Researcher: A tyrosine on a helix, with its broad aromatic ring, is the landmark of this site on bacterial large ribosomal subunit protein bL9.

The target sequence is: MKVILLQDVPGIGRKYEVKSVSDGYARNFLFPRKLAEIATPATIASVERNKKKAEEEREVQKDILEKNLKSLEGLRLQIKEKANEKGHLFSIVRAEEISKTLRESHHVEIPAKLIEIEKPIKEMGEHRVVARGREFIVEVLPV

The starting design, a 76-residue minibinder, is: GPAEARRAMAAYLDELTPGELLTALFDVARDPNAEGFLRFLERYGRETRSPALRRVVRRNMRKAQRIQRAARRAAQ

Predicted complex (target, then binder):
Amino acid sequence: MKVILLQDVPGIGRKYEVKSVSDGYARNFLFPRKLAEIATPATIASVERNKKKAEEEREVQKDILEKNLKSLEGLRLQIKEKANEKGHLFSIVRAEEISKTLRESHHVEIPAKLIEIEKPIKEMGEHRVVARGREFIVEVLPV
Amino acid sequence: GPAEARRAMAAYLDELTPGELLTALFDVARDPNAEGFLRFLERYGRETRSPALRRVVRRNMRKAQRIQRAARRAAQ
Repeated sequence: MKVILLQDVPGIGRKYEVKSVSDGYARNFLFPRKLAEIATPATIASVERNKKKAEEEREVQKDILEKNLKSLEGLRLQIKEKANEKGHLFSIVRAEEISKTLRESHHVEIPAKLIEIEKPIKEMGEHRVVARGREFIVEVLPV
Repeated sequence: GPAEARRAMAAYLDELTPGELLTALFDVARDPNAEGFLRFLERYGRETRSPALRRVVRRNMRKAQRIQRAARRAAQ
């Protein structure tokens, strides 16, 4: 029978693909576990509606991310850290802390994985940081 | 992604009784389009923490593979 997958099924196909499978495999395993439905015009239409909705949501998230990245231009992010008398930090400032501070202090959501730190931030002062080609300043200040 | 899908499927399989897994194994074996899922079940049998489910796969995989090869040949 033809079925439409509701989830990725290892070795069979991806979510929302229409696949031909045996009746026993579908009825005894795929359907009871909600891994697939019988492929009908109604189930295909429902899947297409869900795909369109998910695509629209991805576009919104893409637009939000682009606006957040653009807001980094000219930004000076202040992070307070403990240091010795010579201004050397006890631990380096990592992308995760920069991401957290952007969210908390500026309401800007930038995933840490997109934040590139060219040289380790291990001392006080100004440091250049890049997110997806957008440069901004991280200013490390004493607590 | 692929690793997440494998973990999710293993979680579904862990909830099966030995009898339910045995039925699923041979339903998959008889399906000429399910060779890839049969390979997944073989791996699952090695990695599952359930001794009973491991035994089902280990004791029956060779026969299931013969059935699968025959099903694929008949479908050509």

Modeller: The structures, and every verdict on whether binding gains, loses or holds, come from computation rather than measurement. Each trial is compared with the parent sequence, meaning the best design up to that point.

Researcher: What does D27Y/F37N do?

Modeller: It scores below the starting design. The binder's second helix trades an acid for an aromatic ring, and its third trades a ring for a small amide. Neither design has a reliable placement on the target, so contacts cannot explain the drop.

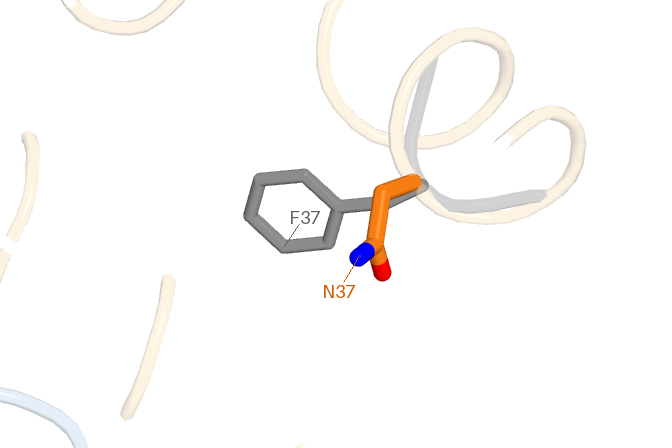
F37N with the old binder laid onto the new pose, old side chain gray and new orange; target residues, blue in close-ups, are too distant to appear here. Throughout, dashed lines are the polar contacts of just the one model drawn; the description keeps to bonds found in a majority of the models.

Researcher: And A24L/G36I?

Modeller: The calculation disfavors the pair. Both substitutions add hydrophobic bulk, in the binder's second and third helices respectively. The binding geometry remains uncertain, and this trial alone cannot separate their effects.

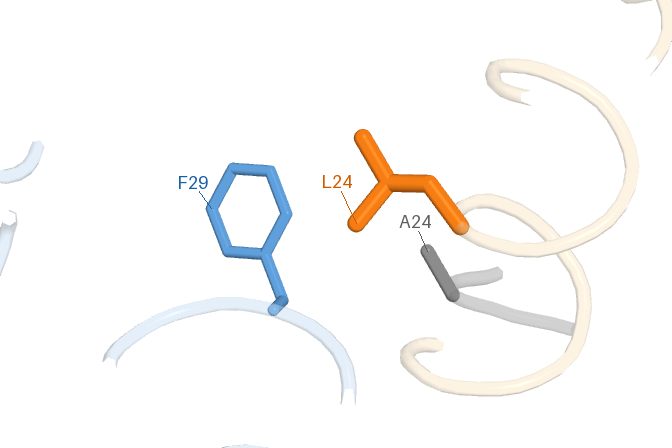
A24L, shown with target Phe29.

Researcher: How does A5W/N33L fare?

Modeller: It ranks lower. The binder gains a large indole on its first helix, and its loop residue Asn33 loses an amide capable of hydrogen bonding. Without a dependable model of either complex, the cause stays open.

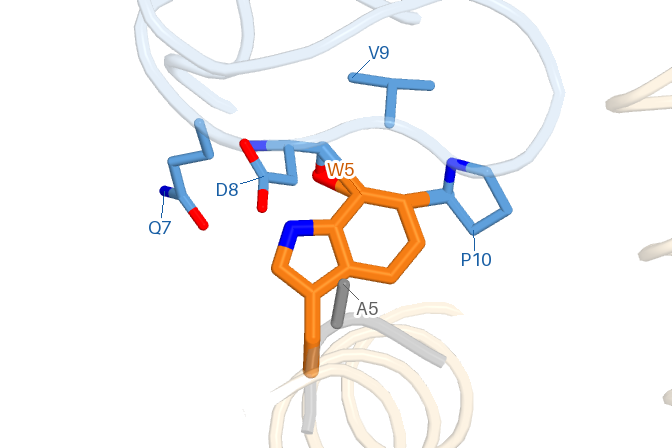
A5W, with target Gln7, Asp8, Val9 and Pro10.

Researcher: What about L16V/D31P?

Modeller: Predicted binding is weaker. Both positions lie in binder loops, where branched valine and cyclic proline could restrict the backbone's shape. That is only a chemical inference, since neither design docks convincingly.

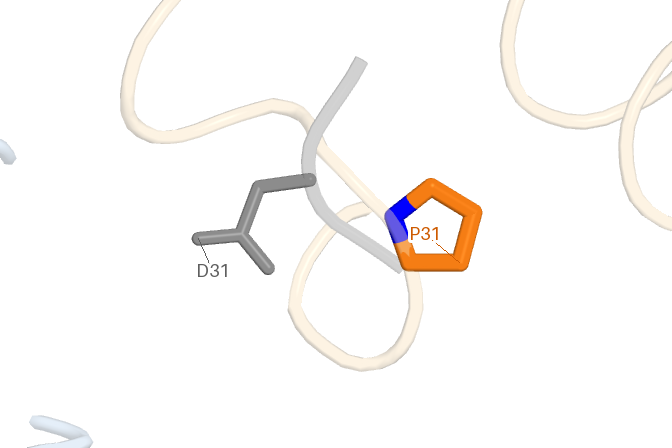
D31P with the old binder laid onto the new pose and no target residue near enough to draw.

Researcher: What happens with F37R alone?

Modeller: It underperforms in silico. There are no trustworthy contacts to compare, but both polar replacements of binder Phe37 have now accompanied a decline, suggesting that this third-helix position suits a hydrophobic side chain.

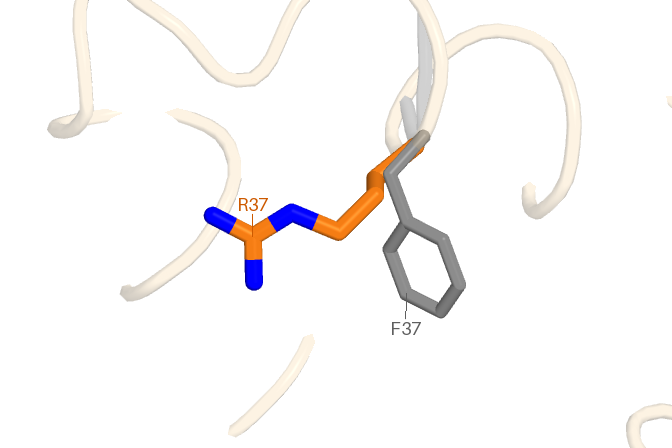
F37R with the old binder laid onto the new pose and no target residue within drawing distance.

Researcher: And D31M alone?

Modeller: It scores below the starting design, which is still the parent sequence. Methionine replaces a short, charged side chain in a binder loop with a longer, nonpolar one. The carboxylate may matter, though the uncertain placement identifies no partner for it.

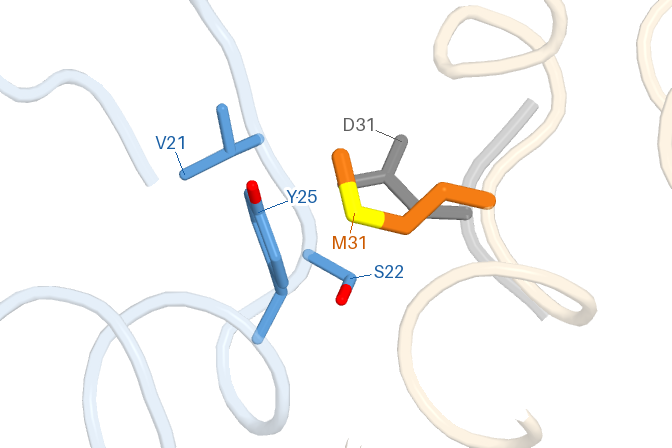
D31M, with target Val21, Ser22 and Tyr25.

Researcher: What does A24L do by itself?

Modeller: It ranks higher and becomes the parent sequence. The binder now has a well-defined position, with Leu24 on its second helix resting against target Tyr25 and Phe29. Leucine plausibly reaches across these aromatic rings where alanine is too short. The earlier decline with A24L/G36I therefore points to G36I, at least in that combination.

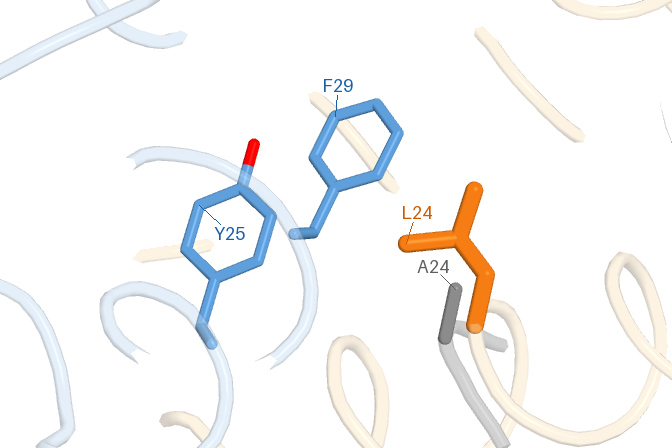
A24L, with target Tyr25 and Phe29.

Researcher: With that carried forward, what does F40Y do?

Modeller: It ranks about level, so the parent sequence stays. Either ring at this position on the binder's third helix lies against target Pro10. Aromatic faces pair well with proline, and the added hydroxyl appears to contribute little.

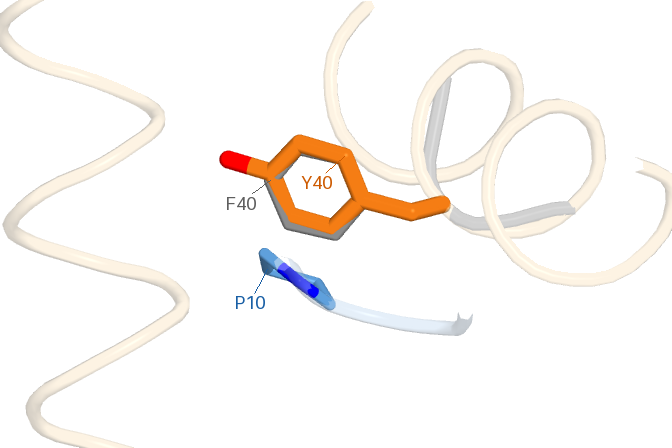
F40Y, shown with target Pro10.

Researcher: How about N33D/F37V?

Modeller: Predicted binding is far weaker. In the parent sequence, binder Asn33 sits against target Ser20 and hydrogen-bonds to its backbone, while binder Phe37 nestles among target Val9, Pro10, Ile12, Tyr25 and Phe29. The variant cannot be placed reliably. Aspartate lacks the amide's hydrogen-bond donor, and valine fills much less space than phenylalanine, so either loss could be responsible.

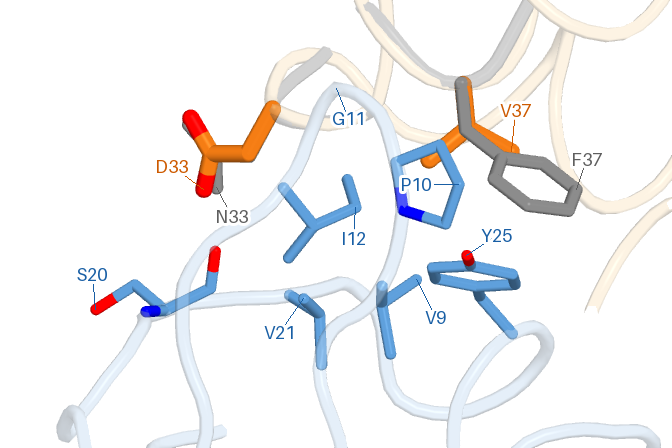
N33D/F37V laid onto the earlier design's pose, with target residues including Val9, Pro10, Ile12, Ser20 and Tyr25.

Researcher: What comes of L16Y/D31S?

Modeller: The pair is disfavored by the calculation. Binder Leu16 only grazes target Arg33, whereas binder Asp31 fits against target Val21 and Ser22, hydrogen-bonding to that serine's backbone and side chain. With both loops changed, the docking becomes uncertain. A short, neutral serine may replace the carboxylate poorly, although the bulky new tyrosine could also contribute.

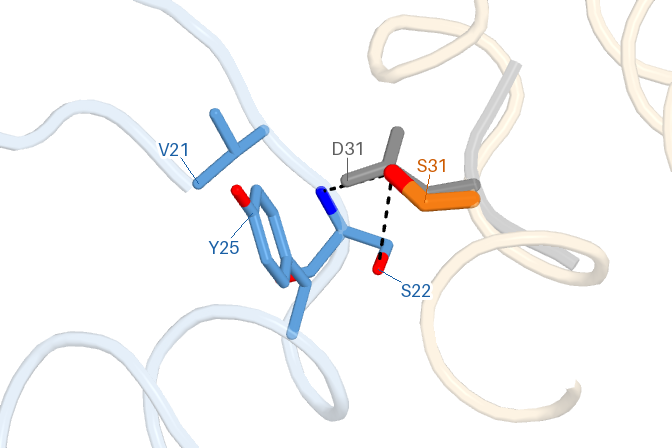
D31S, with target Val21, Ser22 and Tyr25.

Researcher: And P2Y/N33Y?

Modeller: It scores below the parent sequence. Pro2, at the start of the binder's first helix, has no persistent target contact, so suspicion falls on losing the hydrogen bond from binder Asn33 to target Ser20. The variant's placement is unresolved, however, and an effect of P2Y cannot be excluded.

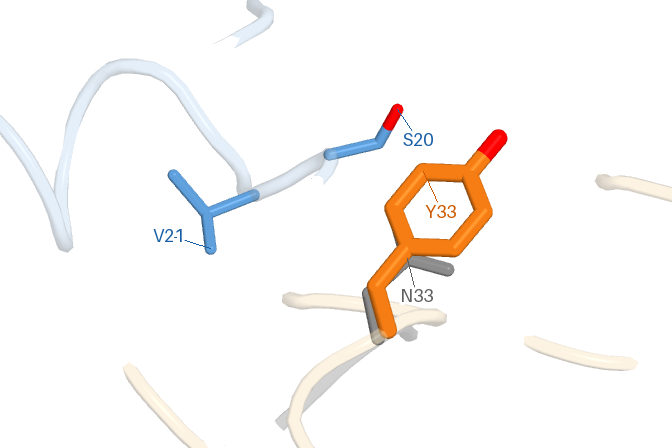
N33Y, with target Ser20 and Val21.

Researcher: What does R6A do?

Modeller: Predicted binding is essentially unchanged, and the substitution is not kept. Arg6 on the binder's first helix leans on target Pro10, which alanine scarcely reaches. That contact seems dispensable: a residue can touch the target without doing much to hold it.

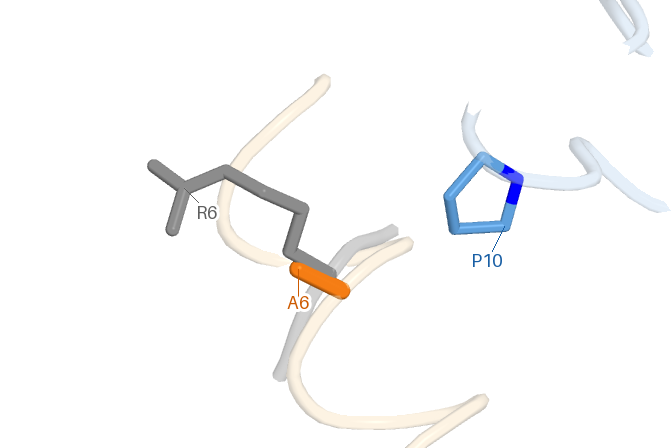
R6A, shown with target Pro10.

Researcher: How does L24R/D31L compare?

Modeller: It ranks far lower. Binder Leu24, which covers target Tyr25 and Phe29, becomes charged, while binder Asp31, which hydrogen-bonds to target Ser22, becomes nonpolar. No convincing arrangement remains. Each substitution plausibly puts mismatched chemistry against its patch, but their shares cannot be separated here.

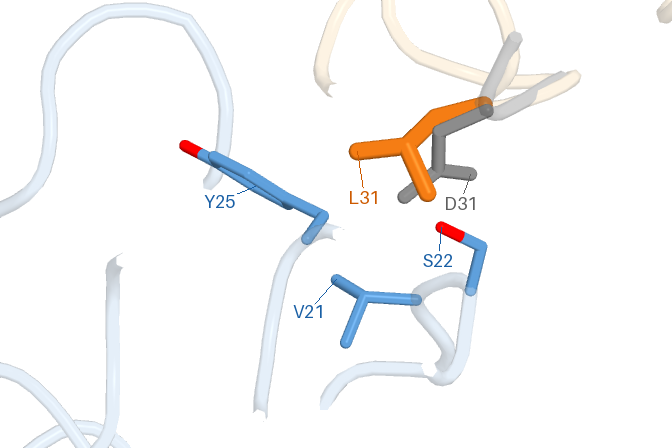
D31L laid onto the earlier design's pose, with target Val21, Ser22 and Tyr25.

Researcher: And P2K/L24R?

Modeller: It underperforms by a wide margin in silico. Again the binder gives up its leucine against the target's aromatic rings and has no clear placement. Binder Pro2 makes no lasting contact, and both variants containing L24R fall steeply, making arginine the likelier cause, though it is not isolated. Burying its charge there would probably be costly.

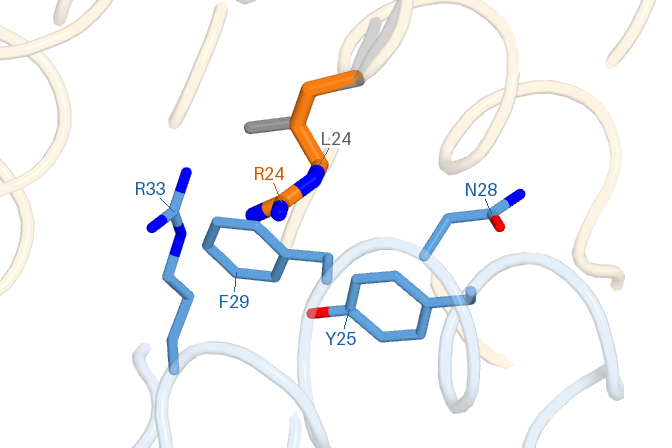
L24R laid onto the earlier design's pose, with target Tyr25, Asn28, Phe29 and Arg33.

Researcher: What about N33Y/F40W?

Modeller: The calculation disfavors it. The parent sequence sets binder Asn33 against target Ser20 and binder Phe40 against target Pro10, while the variant's contacts are uncertain. This repeated decline with N33Y fits a role for the small amide, but tryptophan might also be too large beside the proline.

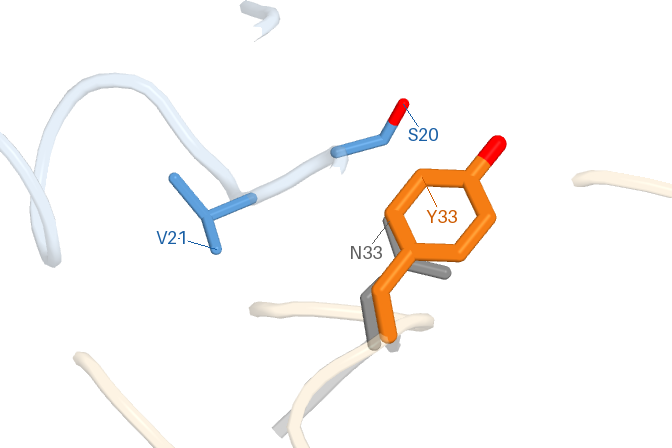
N33Y, shown with target Ser20 and Val21.

Researcher: What happens with D31Q?

Modeller: Predicted binding is much weaker. The hydrogen bonds from binder Asp31 to target Ser22 give way to an ill-defined complex. Glutamine can hydrogen-bond too, but it is longer and uncharged, so polarity alone seems insufficient. A need for aspartate's reach and carboxylate would also fit the methionine result and the paired trials containing proline, serine or leucine here.

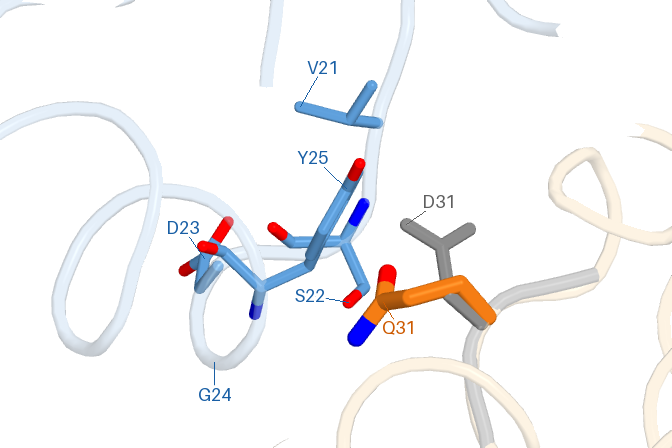
D31Q laid onto the earlier design's pose, with target Val21, Ser22, Asp23, Gly24 and Tyr25.

Researcher: How does A8R/Y12I fare?

Modeller: It scores far above the parent sequence, and both substitutions are kept. They lie on the binder's first helix. Tyr12 only brushes target Arg33, whereas Ile12 settles against both target Phe29 and Arg33. Binder Ala8 has no stable contact, and Arg8 just skims target Gln7. Isoleucine may fit the aromatic ring and the arginine's hydrocarbon stem better than tyrosine does, but neither substitution appears alone, so the credit belongs to the pair.

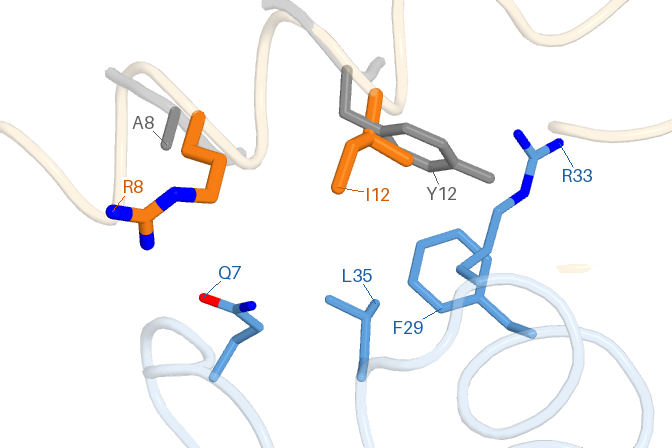
A8R/Y12I, with target Gln7, Phe29, Arg33 and Leu35.

Researcher: Which design ranks highest overall?

Modeller: The one carrying A8R/Y12I/A24L, which ranks far above the start and has a confidently predicted interface.

Its sequence is: GPAEARRRMAAILDELTPGELLTLLFDVARDPNAEGFLRFLERYGRETRSPALRRVVRRNMRKAQRIQRAARRAAQ

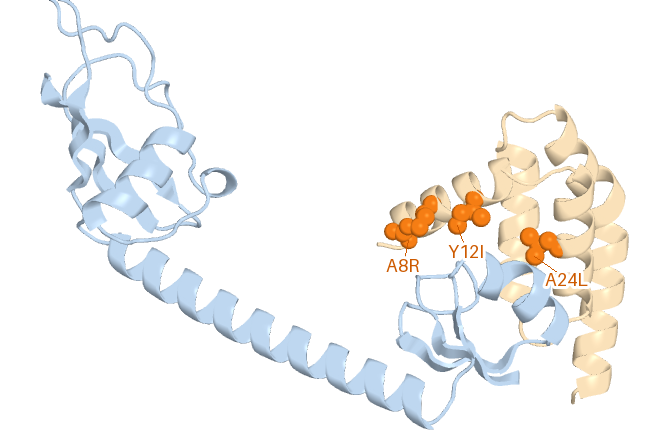
The whole final complex, with the target pale blue, the binder pale orange and side chains that differ from the start as orange spheres.

Researcher: What does this target want from a binder?

Modeller: The predictions favor hydrophobic cover over target Tyr25 and Phe29. On the binder, that means leucine at position 24 and phenylalanine at 37, whose ring also reaches target Val9 and Ile12. Binder Ile12, favored together with Arg8, extends the cover toward target Arg33. Binder Met9, Leu13, Val28 and Ala34 complete the modelled patch, although no trial tests them.

Beside that patch, the predictions favor short polar side chains, most clearly binder Asp31 hydrogen-bonding to target Ser22. Binder Asn33 bonds to the backbone of target Ser20, and binder Asp27 to target Asn28, but the case for keeping them rests on paired substitutions. Near target Pro10 there is some latitude, with the binder tolerating alanine at 6 or tyrosine at 40.

The calculations argue against replacing binder Asp31, even with glutamine, and against a charge at 37. With less certainty, they also disfavor smaller side chains at 37, arginine at 24, isoleucine at 36 and losing the amide at 33.